Substitutions in a nanobody against a HigA2-like protein

The target is a bacterial HigA2-like helix-turn-helix domain-containing protein.

Target sequence: MADDLGLTDVDAYMMELKAKLYTKSSALIKASKYTHEQIAHQMGTSRSRISRIANHGENNVSIELLIKLIATLEGKQAIKFAA

Starting nanobody, numbered sequentially along the chain: QVQLVESGGGLVQPGGSLRLSCAASGSDGIVILSGWYRQAPGKQRELVAHIFMPSEIKYADSVKGRFTISRDNAKNTVYLQMNSLKPEDTAVYYCNERHLYVGPGPGDVTIGDGSWGQGTQVTVSS

Folding the sequences together gives this model.
Amino acid sequence: MADDLGLTDVDAYMMELKAKLYTKSSALIKASKYTHEQIAHQMGTSRSRISRIANHGENNVSIELLIKLIATLEGKQAIKFAA
Amino acid sequence: QVQLVESGGGLVQPGGSLRLSCAASGSDGIVILSGWYRQAPGKQRELVAHIFMPSEIKYADSVKGRFTISRDNAKNTVYLQMNSLKPEDTAVYYCNERHLYVGPGPGDVTIGDGSWGQGTQVTVSS
């Protein structure tokens, strides 16, 4: 009953959060010493999708994927890649 | 600032069960990963189980079917139910949690390497 304005506020927060995650993921991919192919392999996705995320060209990306990208690329330790 | 306290370890006979708990306090971020690791003397710390964004659970092959990880968000506590224990499960068990921190500016998010507890000893011996 009284939640209509609250739901609108939550929607705005989630949009802002996703935009921040996307911006951070793009910056990390661009700054990474690993190639887009190596990142894609670690993430279980395609090289082209990693490239599109890096260039803000991917329109269908989940918050979950963006968080995994950040967790994989942002760390004090090097990313470990499977052979 | 996140403090993790493990408990529930002890001495148990082969085939027995233990339930480990990891209580978290002082967190101001979003929990994105909760996990249990173990380290036997002279060996490297190894992953036992983790929960990523509560919907994705992974187990080491050596514990599949015997151990179950779960999280109670209301209590800020992660559990490891260990059944059918074997002598090779003897180790110090550590929990780890990684948090997402969100700041005010564009792209202002970070995930660190996470916090570790002090460990709890599990000994499986006849």

All structures and binding outcomes here are computed predictions, not measurements.

The first variant makes G103Q and P104W in the nanobody's CDR3, where both original residues form backbone hydrogen bonds to target K20. Claim: this variant and the starting design are predicted to bind about equally. True or false?

Result: False; predicted binding is far worse, and the starting design remains the current lead. The variant has no reliably modelled pose. Glycine and proline both have unusual backbone preferences, so replacing them may distort the turn that meets K20.

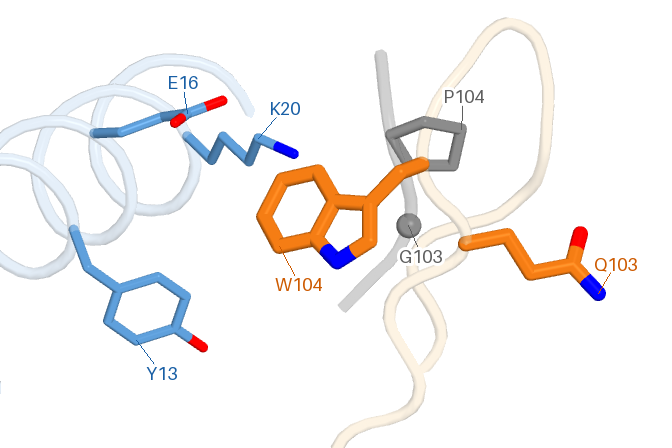
G103Q and P104W overlaid on the earlier pose near target Y13, E16 and K20, with old side chains gray, new ones orange and target residues blue. In every panel, a dashed line is a polar contact in that particular model; some don't hold up in repeat predictions, and the text doesn't count them.

S55G changes a CDR2 residue with no steady target contact. I111V shortens a CDR3 residue that rests against target I70 and A71 and makes a backbone hydrogen bond to E74. Where does this variant stand relative to the current lead?

Result: Level in predicted binding, so neither substitution is kept. V111 preserves those contacts, and binder R98 gains one with target I79. Valine, hydrophobic and beta-branched like isoleucine, seems an adequate substitute.

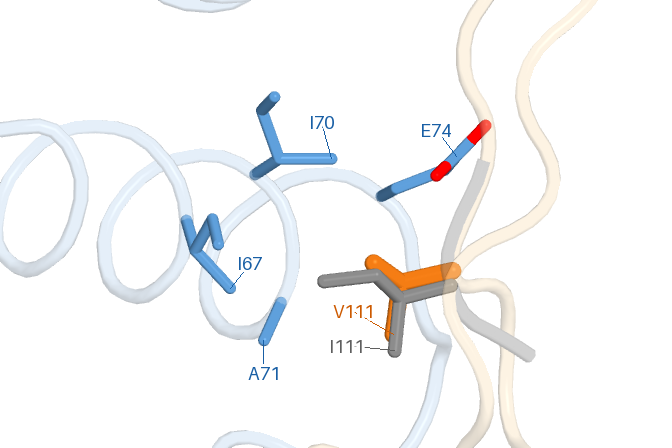
I111V beside target I67, I70, A71 and E74.

V31P puts proline at a CDR1 position that makes no consistent contact with the target. Should it take priority when choosing binders to make?

Result: No particular reason; predicted binding is about the same, and the current lead stays. P31 also forms no lasting contact, and the loop apparently tolerates a more restricted backbone.

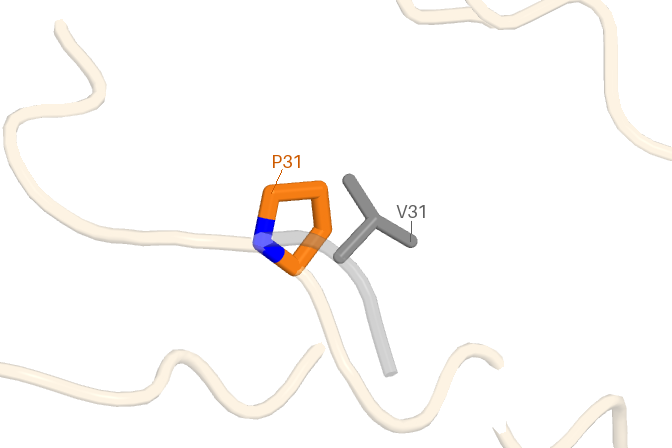
V31P, with no target residue close enough to draw.

V31P now comes with P54A in CDR2. Neither original residue steadily touches the target. Does the pair undermine what the current lead does well?

Result: No, it builds on it. Predicted binding improves, and both substitutions enter the current lead. Neither new residue engages the target, but binder S55 gains a hydrogen bond to target E64. Since V31P alone changes little, P54A appears to matter, by itself or together with P31, perhaps by freeing the backbone to reposition S55.

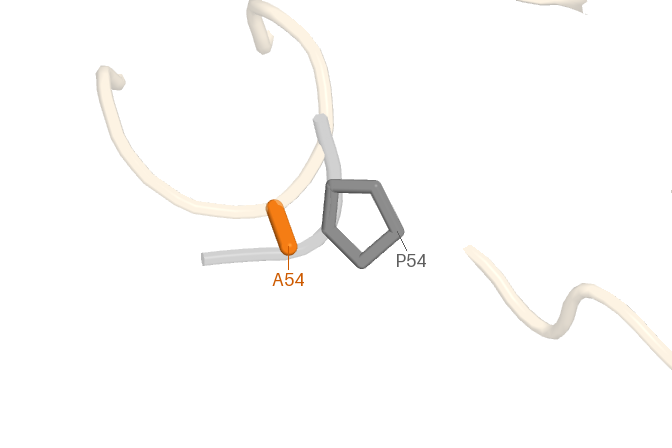
P54A, with no target residue within drawing range.

G103A adds a methyl group to the CDR3 glycine whose backbone bonds to target K20. Should it go into an affinity-maturation round?

Result: No; predicted binding falls sharply. A103 keeps its bond, while binder P104 loses its bond to K20 and G105 gains one. Binder D108 adds a salt bridge to target K24, and binder V109 meets K20. These contacts do not explain so large a loss; the turn may need backbone angles that suit glycine.

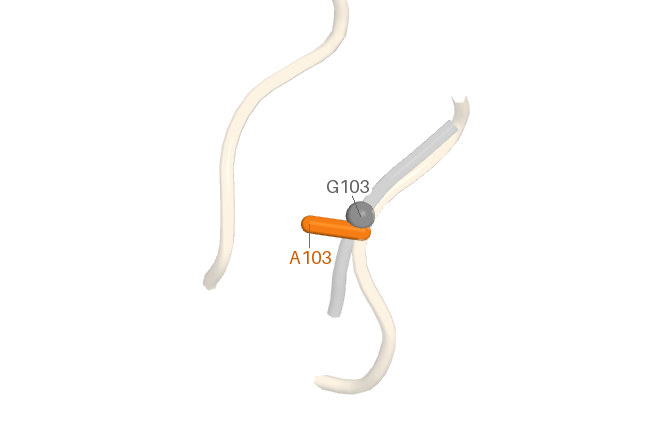
G103A, with no target residue near enough to show.

E56D shortens a CDR2 glutamate that lies against target K68 and forms a salt bridge with it. P106N replaces a CDR3 proline that grazes target T23. True or false: this variant would outperform the current lead.

Result: False; it is predicted to underperform. D56 keeps the salt bridge without the packing, and N106 still grazes T23. Binder L100 loses target L21, although binder V109 gains K20 and binder D113 gains a backbone hydrogen bond to Q77. Either the shorter acid or a looser loop could be responsible.

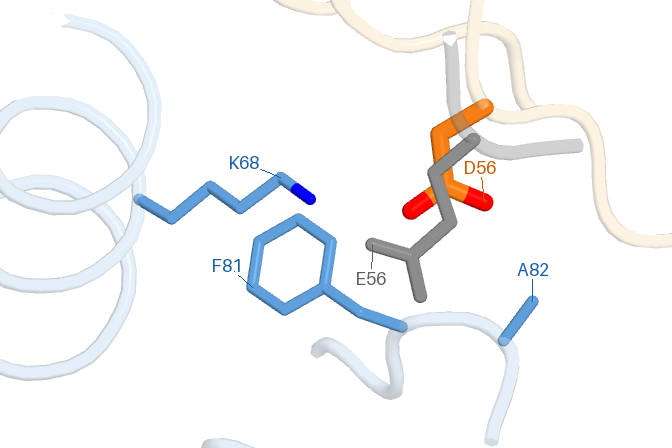
E56D beside target K68, F81 and A82.

I32V trims a CDR1 residue touching target I67, while L100N makes a polar residue of the CDR3 leucine against target L21 and I67. Claim: this variant and the current lead are predicted to bind about equally. True or false?

Result: False; modelled binding is much worse, and no dependable pose emerges. An amide probably suits that hydrophobic surface poorly, although the smaller residue at binder position 32 may contribute.

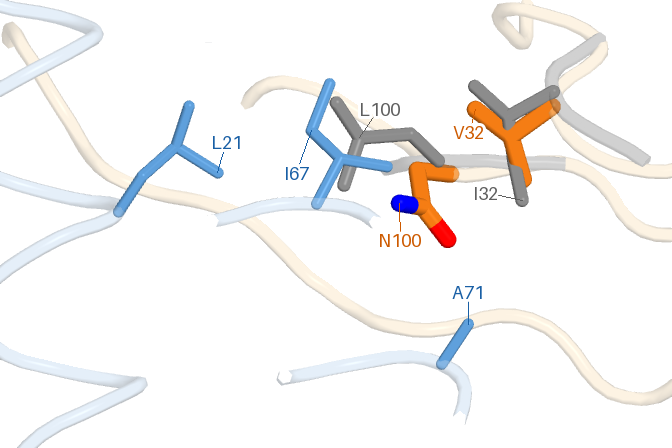
L100N and I32V overlaid on the earlier pose near target L21, I67 and A71.

T110S removes a methyl group from a CDR3 residue that, in the current lead, only brushes target E74. Where does this variant stand?

Result: Level with the current lead in predicted binding, and it is not adopted. S110 brushes E74 just as lightly, suggesting that the methyl contributes little.

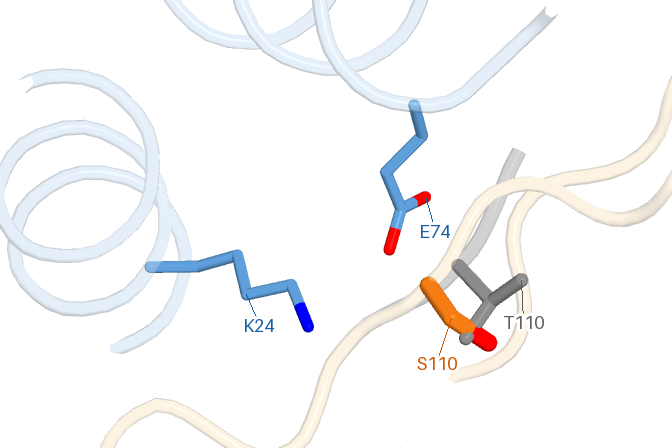
T110S beside target K24 and E74.

G107D adds an acid to CDR3 where glycine skims target K20, T23 and K24. I111A cuts back the residue that contacts target I70 and A71 and bonds through its backbone to E74. Should this pair take priority?

Result: No; predicted binding falls. The pose shifts, with D107 against T23 and K24, and A111 keeping A71 and E74 but losing I70. Binder R98 and V109 gain target A71 and K20 respectively, while binder L100 loses L21. Lost hydrophobic packing may outweigh the additions, though neither substitution is tested alone.

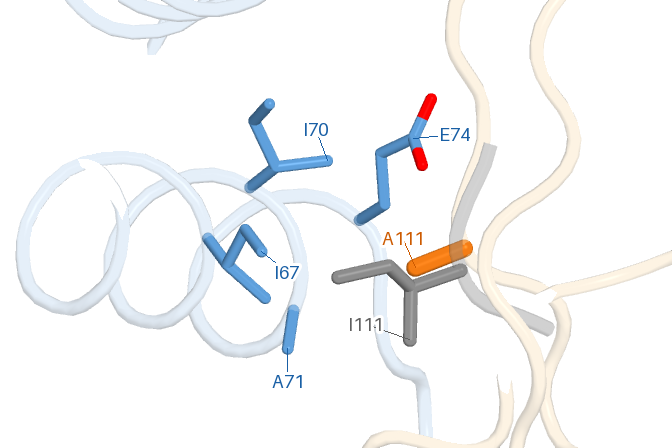
I111A beside target I67, I70, A71 and E74.

L100F enlarges the leucine against target L21 and I67, and G107D again replaces the glycine skimming target K20, T23 and K24. Does this pair undermine the current lead?

Result: Yes, predicted binding suffers badly, and the variant cannot be placed with confidence. The ring may crowd the space that leucine fills, but G107D could share the blame.

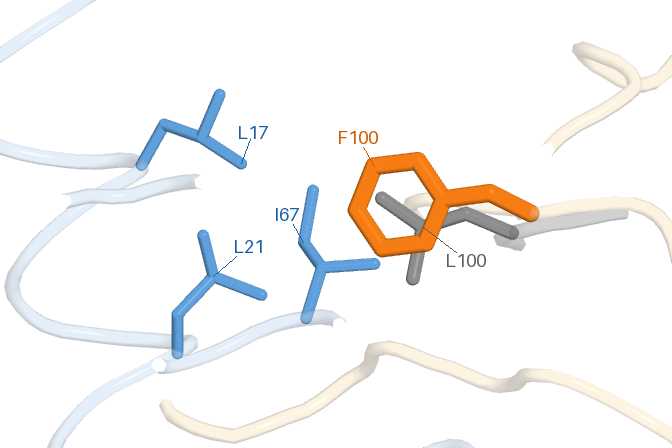
L100F beside target L17, L21 and I67.

I111F alone puts an aromatic ring where isoleucine meets target I70 and A71 and makes its backbone bond to E74. Should it go into affinity maturation?

Result: No; it is expected to weaken binding greatly, and it yields no trustworthy pose. Phenylalanine is probably too bulky for this spot on the target helix, despite being hydrophobic.

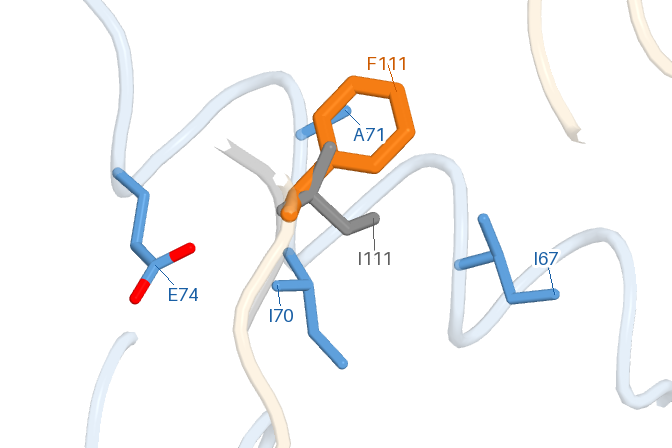
I111F beside target I67, I70, A71 and E74.

G107V adds a branched side chain at the light contact with target K20, T23 and K24. I111L moves the branch point of the residue engaging target I70, A71 and E74. True or false: this variant would outperform the current lead.

Result: False; it is predicted to do far worse, with no settled pose. Leucine may fit poorly where a beta-branched residue sits well, or valine may strain the loop at position 107.

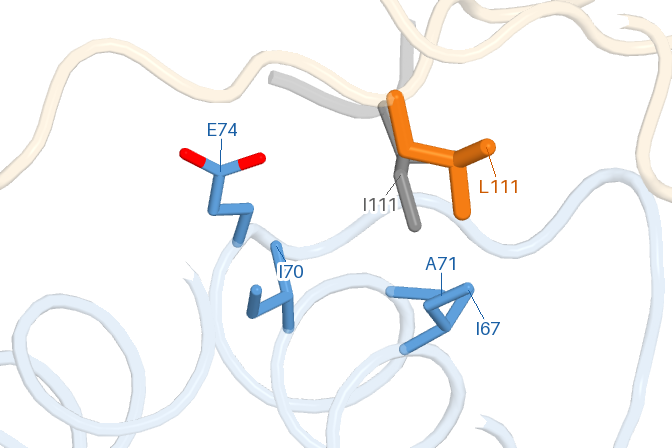
I111L beside target I67, I70, A71 and E74.

P31V restores the original CDR1 residue at a position without steady contacts, and V102P replaces a CDR3 valine resting on target L17. Claim: predicted binding about matches that of the current lead. True or false?

Result: False; predicted binding is far poorer, and the pose is uncertain. Exchanging valine and proline at 31 makes little difference in the starting design, so V102P is the likelier cause, perhaps by bending the backbone just before the G103 turn.

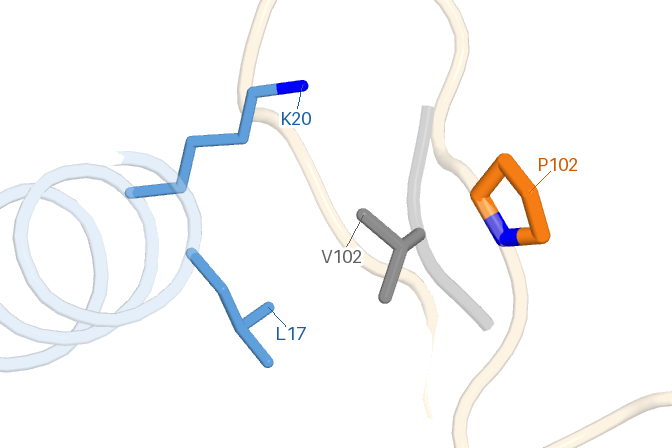
V102P overlaid on the earlier pose near target L17 and K20.

L100V shortens the side chain against target L21 and I67, while I111L reshapes the residue engaging target I70, A71 and E74. Where does this variant stand relative to the current lead?

Result: Far behind in predicted binding, with no reliable pose. Both substitutions preserve hydrophobic character, so shape probably matters. Both variants containing I111L fare badly, but neither isolates it.

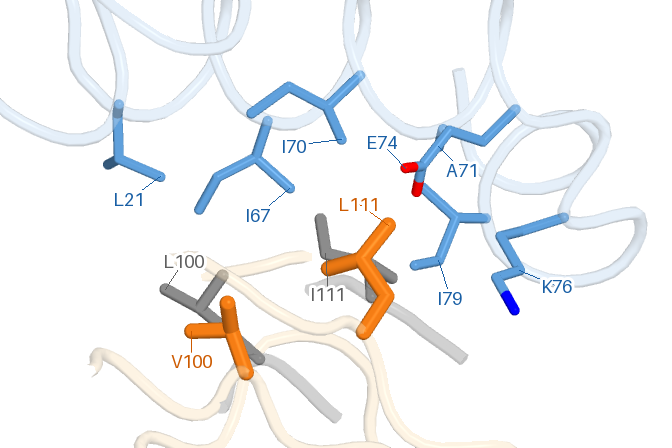
I111L and L100V beside target L21, I67, I70, A71, E74, K76 and I79.

D28T in CDR1 and G114P in CDR3 replace residues that have no persistent target contact. Should this variant take priority?

Result: Yes; predicted binding rises, and it becomes the current lead. T28 makes no steady contact, but P114 settles against target I79. Binder L33 reaches A78, and binder framework residues join in: Y37 hydrogen-bonds to the I79 backbone and R45 meets F81. Binder L100 loses L21. Proline may both stiffen the loop and supply a nonpolar surface, though D28T could also contribute.

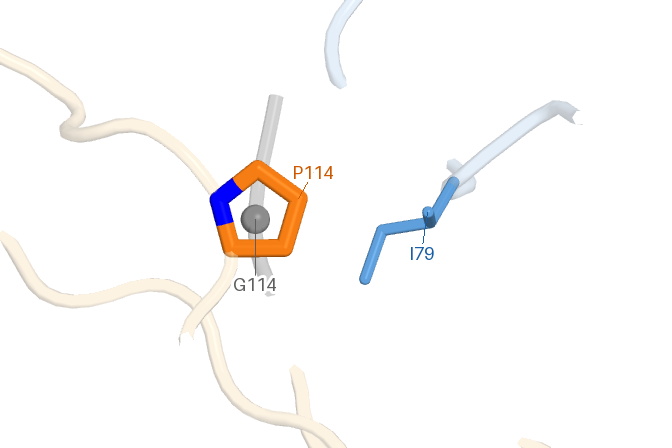
G114P beside target I79.

V102L lengthens the CDR3 valine that now contacts target L17 and K20. Does it undermine what the current lead does well?

Result: No, it keeps pace in predicted binding, but is not carried forward. L102 retains both contacts. Binder I30, L100 and V109 gain target L17, L21 and K20 respectively, while binder W116 loses I79. The site seems to have room for either aliphatic side chain.

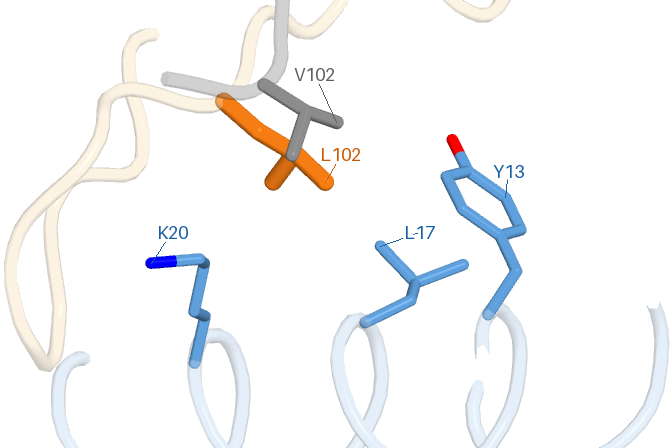
V102L beside target Y13, L17 and K20.

H50L in CDR2 and N96F in CDR3 replace polar residues lying against target A78 and I79 respectively. Should the pair go into affinity maturation?

Result: No; computed binding drops steeply, and no convincing pose is found. Although the target partners are nonpolar, the original residues may support the nanobody's local structure, or the new ring may not fit.

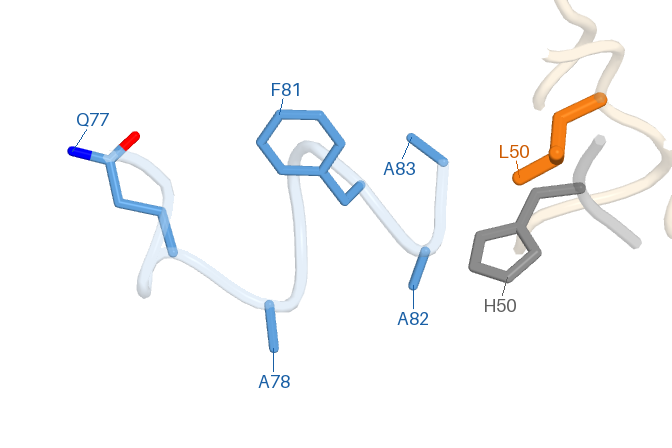
H50L beside target Q77, A78, F81, A82 and A83.

R98I exchanges a CDR3 arginine lying against target K76 and I79 for a shorter, uncharged residue. True or false: this variant would outperform the current lead.

Result: True; predicted binding improves, and R98I joins the current lead. I98 keeps the I79 contact, binder I111 also reaches I79, and binder D113 forms a salt bridge with K76. Binder Y37, R45 and L100 lose their contacts with target I79, F81 and I67 respectively. Removing a positive charge beside K76 plausibly helps it pair with D113, while isoleucine suits the hydrophobic I79.

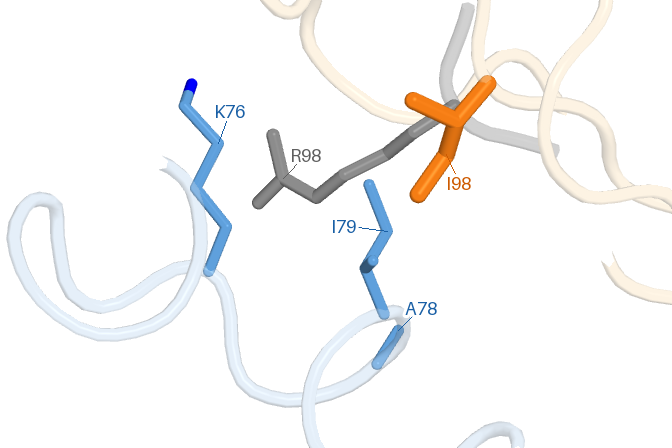
R98I beside target K76, A78 and I79.

V109Y enlarges a CDR3 valine that nestles against target L21 and K24 and makes a backbone hydrogen bond to K24. Claim: this variant and the current lead are predicted to bind about equally. True or false?

Result: False; predicted binding is far worse, without a credible pose. Tyrosine probably overfills the site and pushes the loop off the target helix.

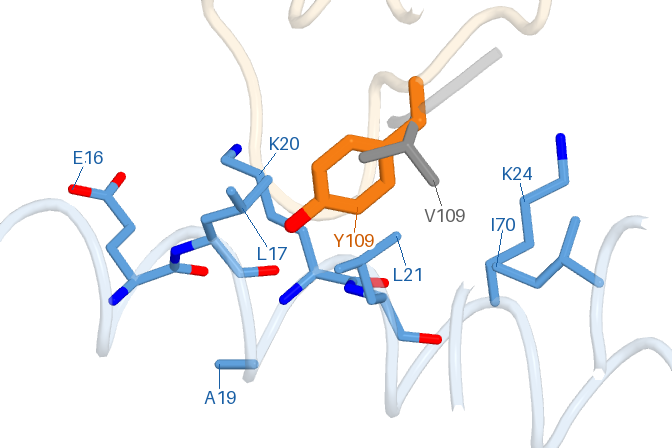
V109Y overlaid on the earlier pose near target E16, L17, A19, K20, L21, K24 and I70.

The best design carries D28T, V31P, P54A, R98I and G114P. Its interface is confidently modelled, and it is predicted to bind far better than the starting nanobody.

Final sequence: QVQLVESGGGLVQPGGSLRLSCAASGSTGIPILSGWYRQAPGKQRELVAHIFMASEIKYADSVKGRFTISRDNAKNTVYLQMNSLKPEDTAVYYCNEIHLYVGPGPGDVTIGDPSWGQGTQVTVSS

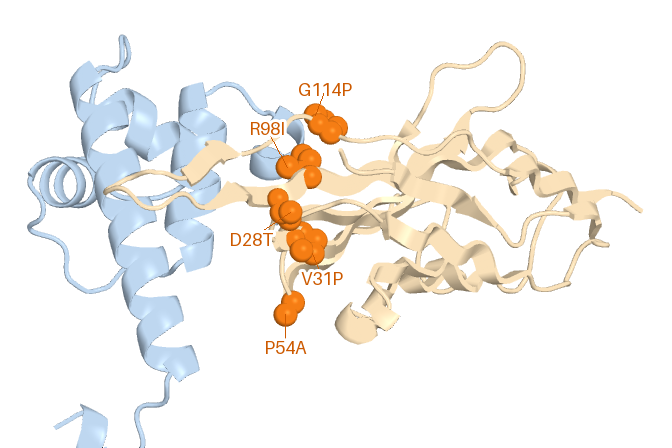
The final complex, with the target pale blue, the binder pale orange and side chains that differ from the start as orange spheres.

The predictions favor a binder that covers the target's hydrophobic residues with closely fitting aliphatic side chains. In CDR3, V102 covers target L17, L100 and V109 cover L21, I111 covers I70 and A71, and I98 and I111 share I79. Binder I32, F52 and M53 surround target I67, while binder L33 and H50 meet I79 and F81. Position 111 appears to want isoleucine or valine, and position 102 accepts valine or leucine.

Around this core, the favored design gives the target's lysines polar partners: the backbone of binder residues 103 to 105 for K20, the V109 backbone for K24, and the acids E56 and D113 for K68 and K76. Isoleucine is preferred to arginine at binder position 98. Loop shape also seems to count, since alanine at 54 and proline at 114 each belong to an improved pair.

The predictions argue against replacing binder G103 or putting aromatic rings at 109 and 111. On the less direct evidence of paired substitutions, they also discourage changing L100, placing proline at 102, using leucine or alanine at 111, adding a side chain at 107, and making 50 and 96 hydrophobic together.